The target is a bacterial histidine phosphatase family protein.

Target sequence: MSVLVLVKHALPQIDPMVPANQWRLSEEGQHFSQVLAQRLAQYELDLIFSSVEPKAIETAQIVATALEKPFEVVKDLHEHDRNSVGFLEKKRFEASVAQFFNQPDLLTFGNETANQAHHRFSRAVMGIIEKYTDKNIVLITHGTVLTLFVSRLVGIEPFAFWKDLELPSWVVLSHPDLGLRSVCKSINNENANGGNRS

Starting nanobody, numbered sequentially along the chain: EVQLVESGGGTVQPGGSLRLSCEVSGTGPRVQNYGWDRQAPGKQRELVATISRSGKTKYADSVKGRFAISRDKDKNTVYLEMNNLKPEDTAVYYCDVILIRRRSGDFYQSWGQGTQVTVSS

All structures and outcomes here come from computation, not from measurement.

The first step makes the swaps G105F/D106W in the binder's CDR3, and predicted binding is weaker. F105 rests against target E166 and L167, whereas glycine only grazed L165 and L167, and W106 keeps the aspartate's neighbours, target F93 and W162. The backbone of binder S104 loses its hydrogen bond to target K8, so the added bulk may displace the loop. Neither swap can be blamed alone, and both are dropped.

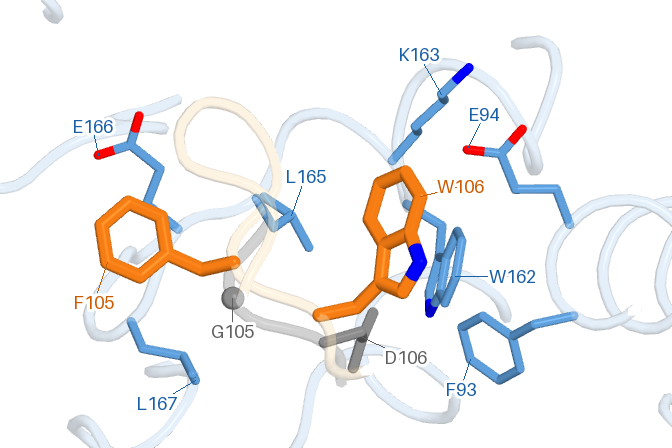
G105F/D106W near target F93, W162, E166 and L167, with old side chains gray, new ones orange and target residues blue. Dashes in these pictures mark polar contacts in a single prediction; the text goes by what most predictions agree on, which may be fewer bonds.

R103P, also in CDR3, scores level with the starting design. A backbone hydrogen bond to target E166 gives way to proline contacts with K163, D164 and E166, apparently an even trade. R103 stays.

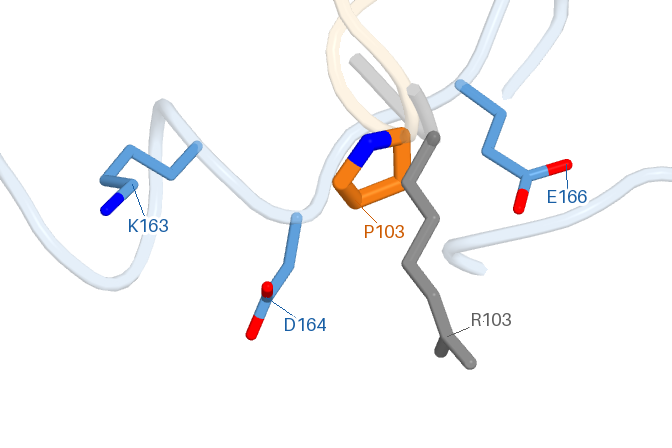
R103P beside target K163, D164 and E166.

With S104A/F107D in CDR3, the modelled interface deteriorates sharply, and the binder can no longer be placed reliably. Binder S104 had contacted target K8 and K163, while F107 lay among target L11, P12, I14, W23 and F87. Putting a charge into that hydrophobic patch is the likelier cause, though the swaps are not separated. Both are discarded.

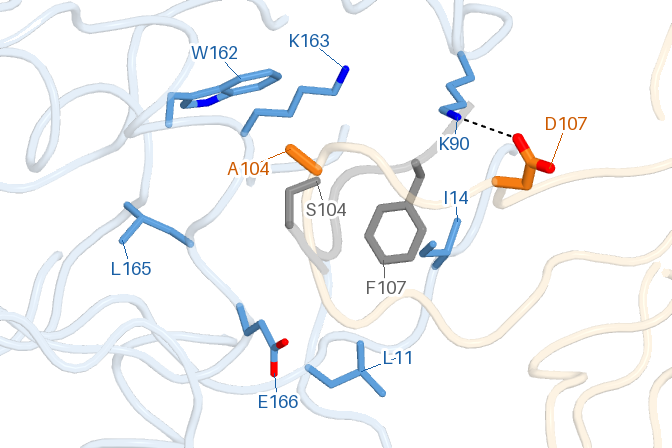
S104A/F107D with target L11, I14, W162 and K163.

The CDR3 swap Q109K is predicted to boost binding and gives the best design so far. Like glutamine, lysine lies against target F87 and forms a backbone hydrogen bond with L88, so local contacts do not explain the gain. Elsewhere, binder R103 picks up a salt bridge to target E28, contact with F32 and a backbone bond to L167, while binder S104 and F107 lose touch with target K163 and L11, respectively.

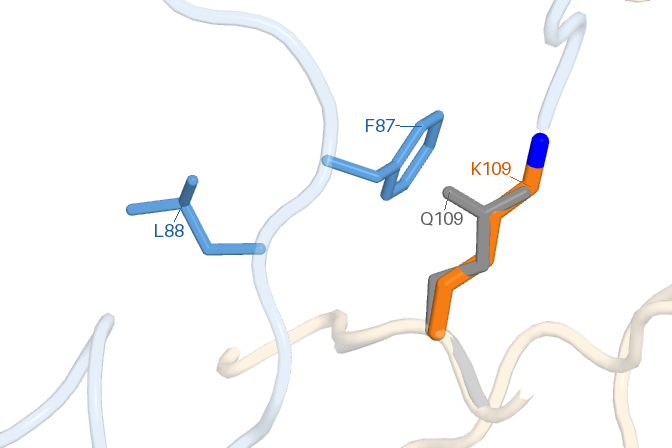
Q109K beside target F87 and L88.

On that background, I98V in CDR3 leaves predicted binding about the same. The shorter valine still meets target I14 and F87 but no longer reaches P16, suggesting some tolerance for a smaller aliphatic group. I98 is retained.

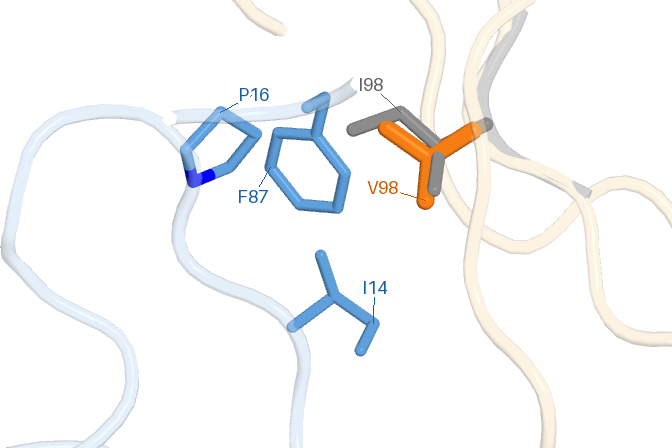
I98V among target I14, P16 and F87.

The next step, Y59V in CDR2, scores on a par with the best design so far. Either side chain merely brushes target M17, which may be why the ring is not missed. The swap is not kept.

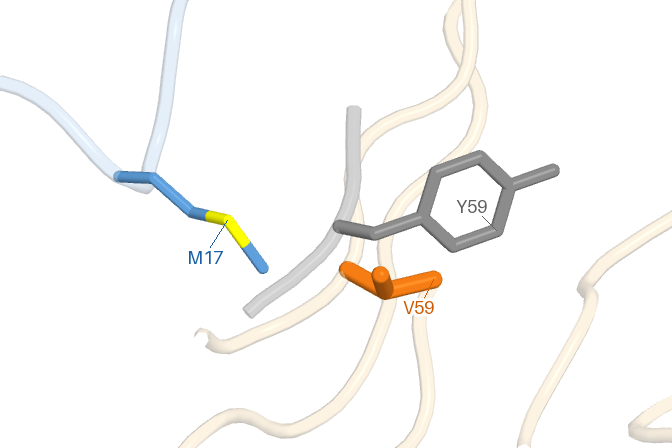
Y59V near target M17.

Pairing CDR2 and CDR3 swaps in K58V/D106N is predicted to diminish binding. V58 still touches target M17 but gives up the lysine's salt bridge to D15. N106 stays against target F93 and W162 and removes a negative charge near E94. That should be harmless, so the lost D15 bridge is a plausible cause, although binder R103 also loses its bridge to target E28. The pair is set aside.

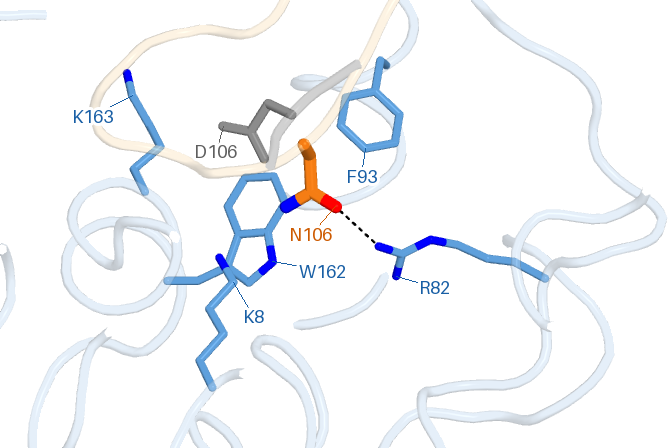
D106N with target R82, F93 and W162.

With S104G/Y108W in CDR3, the modelled interface improves, and both swaps join Q109K in the best design so far. Binder position 104 loses its backbone bond to target K8 and only skims K163, L165 and E166. W108 leans on target K90 as tyrosine did, and binder F107 regains target L11, while R103 trades target E28, F32 and L167 for contact with E166. Glycine may let the loop settle, or the larger ring may cover the lysine better, but this step cannot tell which.

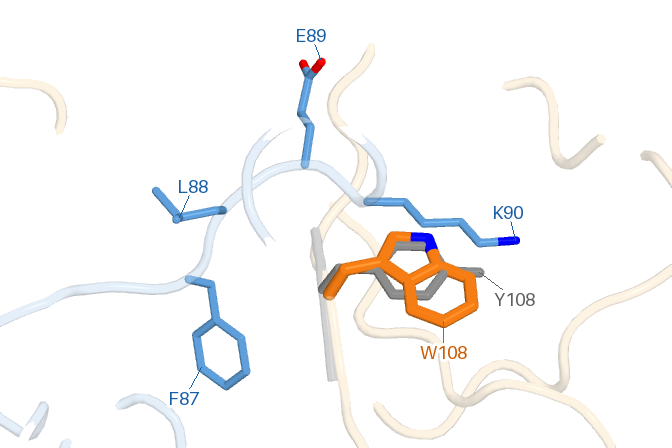
Y108W near target F87, L88, E89 and K90.

I98W/G104K, again in CDR3, scores far below this new design and is rejected. W98 meets the same target residues as isoleucine, I14, P16 and F87, and K104 adds a salt bridge to target D164. However, binder R101 loses its hold on target K163 and sits near the like charge of K90. The larger side chains may force the loop into a poorer arrangement, which a new salt bridge need not offset.

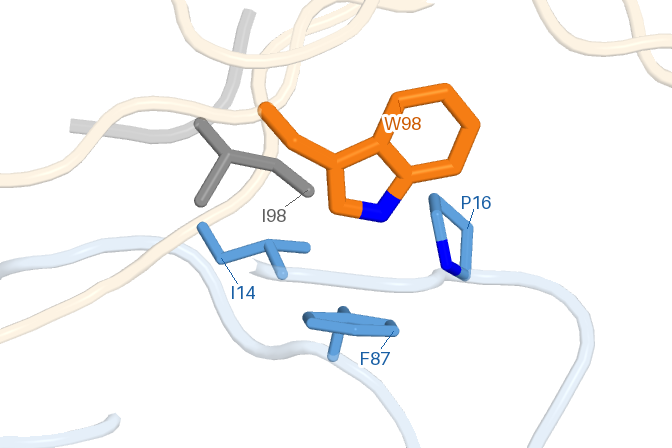
I98W among target I14, P16 and F87.

Predicted binding holds steady with the CDR3 swap D106V. By now the aspartate forms a salt bridge with target R82, which valine forfeits while staying against F93 and W162. A nonpolar group beside those rings may compensate, as may a new bridge from binder R102 to target E28. The swap is not adopted.

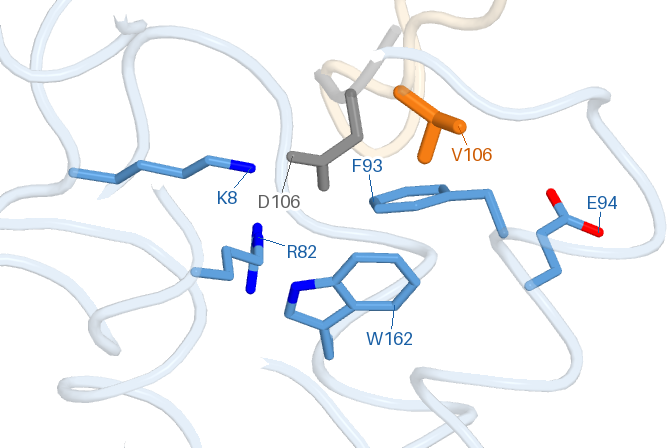
D106V with target R82, F93, E94 and W162.

G105Y in CDR3 makes predicted binding weaker. Tyrosine reaches target L11, E166 and L167, but the glycine's backbone hydrogen bond to L165 disappears, and binder F107 parts from target W23. The ring seems to gain its contacts at the expense of the loop's fit, so glycine stays.

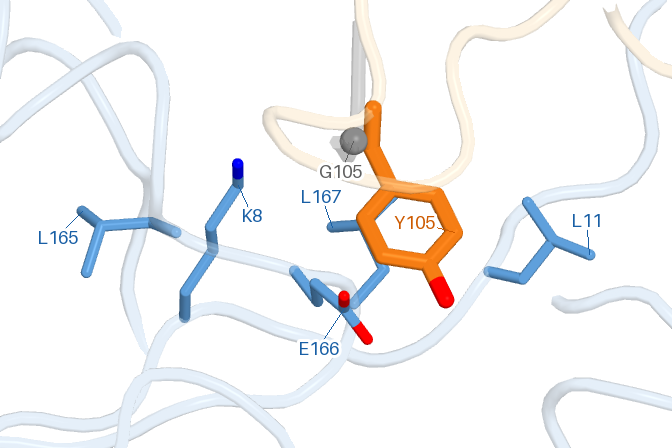
G105Y near target L11, L165, E166 and L167.

At the same position, G105I scores below the best design so far and is dropped. Isoleucine touches target L165 and E166, yet the backbone bond to L165 is again lost. Together with the designs carrying tyrosine and phenylalanine here, this suggests that glycine lets the main chain approach the target in a way that bulky residues hinder.

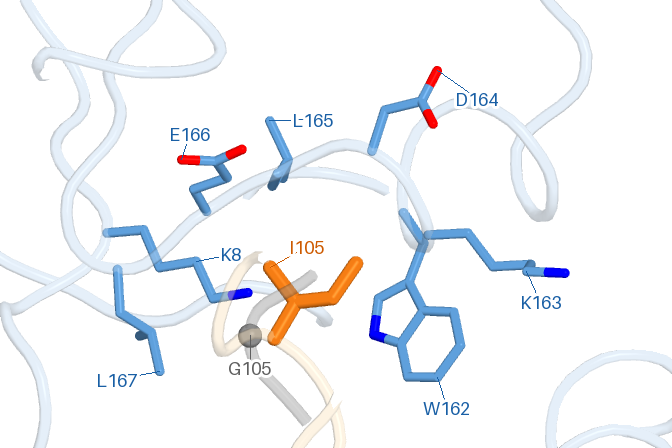
G105I beside target L165 and E166.

The CDR3 pair I98L/G104S leaves the modelled interface about as good as before. Leucine keeps the contacts with target I14, P16 and F87, and serine restores the backbone bond to target K8, while binder R101 lets go of target K163. Glycine therefore seems not to be essential at 104, at least alongside L98. Neither swap is carried forward.

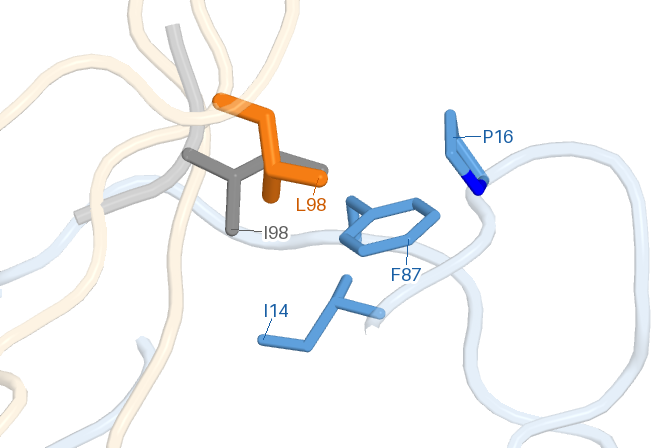
I98L among target I14, P16 and F87.

R101S/W108Y, also in CDR3, has little effect on predicted binding. Serine makes no lasting contact, whereas arginine had a salt bridge to target E94 and a hydrogen bond to the K163 backbone. Tyrosine takes over the tryptophan's place against target K90. The arginine's polar contacts may be worth little, as often happens where water competes for them. The design keeps R101 and W108.

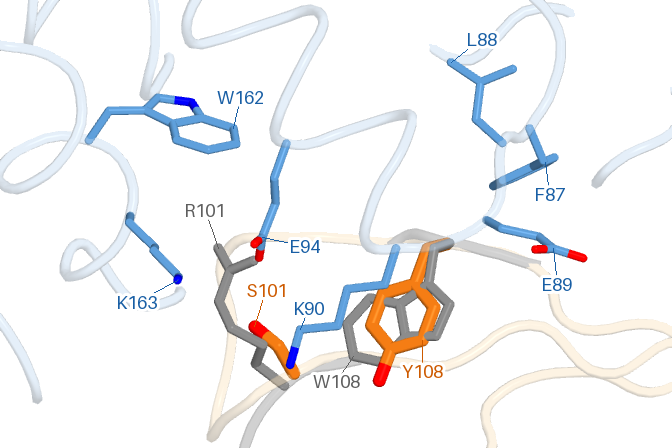
R101S/W108Y with target K90, E94 and K163.

With D106Y in CDR3, predicted binding is stronger, and the swap is kept. Tyrosine gives up the salt bridge to target R82, but lies against F93, E94 and W162 and hydrogen bonds to E94. Binder R101 moves its salt bridge from target E94 to D164, and the G104 backbone bonds to target K8. Since valine made no difference, removing the charge is probably not enough; a ring with a polar tip appears to suit this mixed aromatic and acidic surface. Tryptophan was tried only with G105F, so its own effect is unknown.

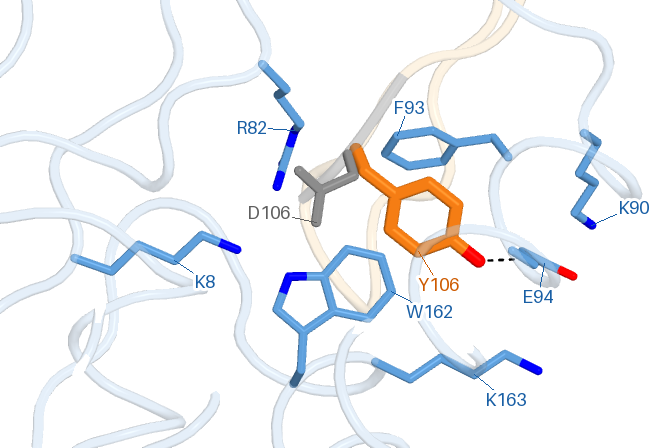
D106Y with target R82, F93, E94 and W162.

I100L in CDR3 scores about the same as the Y106 design. Leucine settles against target L11, which isoleucine scarcely reached, and binder G104 and G105 gain backbone bonds to target L165. Binder R101 loses its bridge to target D164, perhaps cancelling any benefit. I100 stays.

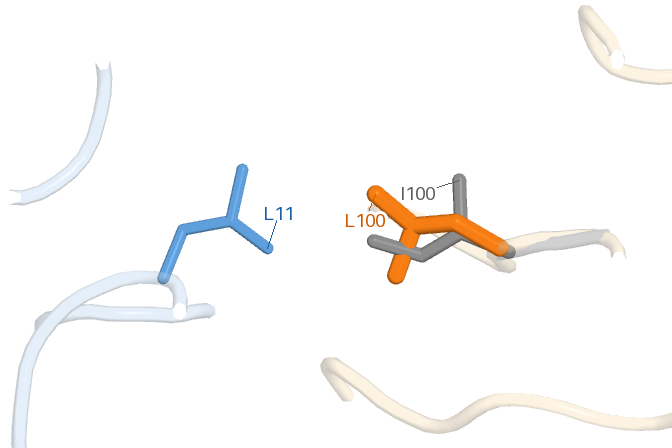
I100L beside target L11.

The CDR2 swap Y59F leaves predicted binding essentially unchanged and is not kept. With or without its hydroxyl, the ring makes only glancing contact with target M17, consistent with a position at the edge of the interface.

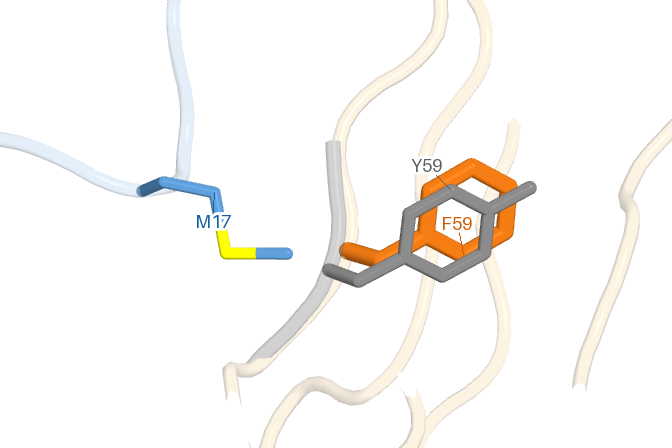
Y59F near target M17.

The best design overall carries S104G/D106Y/Y108W/Q109K. It scores far above the starting nanobody, and its interface is predicted with confidence.

Final sequence: EVQLVESGGGTVQPGGSLRLSCEVSGTGPRVQNYGWDRQAPGKQRELVATISRSGKTKYADSVKGRFAISRDKDKNTVYLEMNNLKPEDTAVYYCDVILIRRRGGYFWKSWGQGTQVTVSS

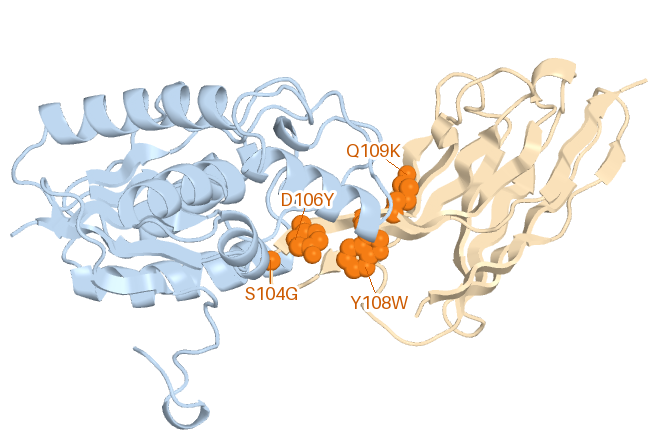
The final complex, with the target pale blue, the binder pale orange and S104G/D106Y/Y108W/Q109K as orange spheres.

Against this target, the predictions favor an interface carried mainly by CDR3. Binder F107 supplies a hydrophobic ring for target L11, P12, I14 and W23, and position 98 accepts a modest aliphatic side chain near target I14 and F87. Tyrosine is the favored residue among those tried at 106, where it meets target F93, W162 and E94. An aromatic residue at 108 covers target K90, and lysine is preferred to glutamine at 109, beside target F87 and L88. Outside CDR3, binder Q32, N33, L47 and T50 line target I14, P16 and M17, and the positive charge of binder K58 appears worth keeping opposite target D15.

The predictions also favor a compact turn in the binder, with glycine at 105 and glycine or serine at 104, while positions 59, 100, 101 and 103 tolerate the swaps tried. They argue against bulk at 105 and, on the less direct evidence of paired swaps, against an acid at 107, loss of the lysine at 58, and large side chains at 98 and 104 together.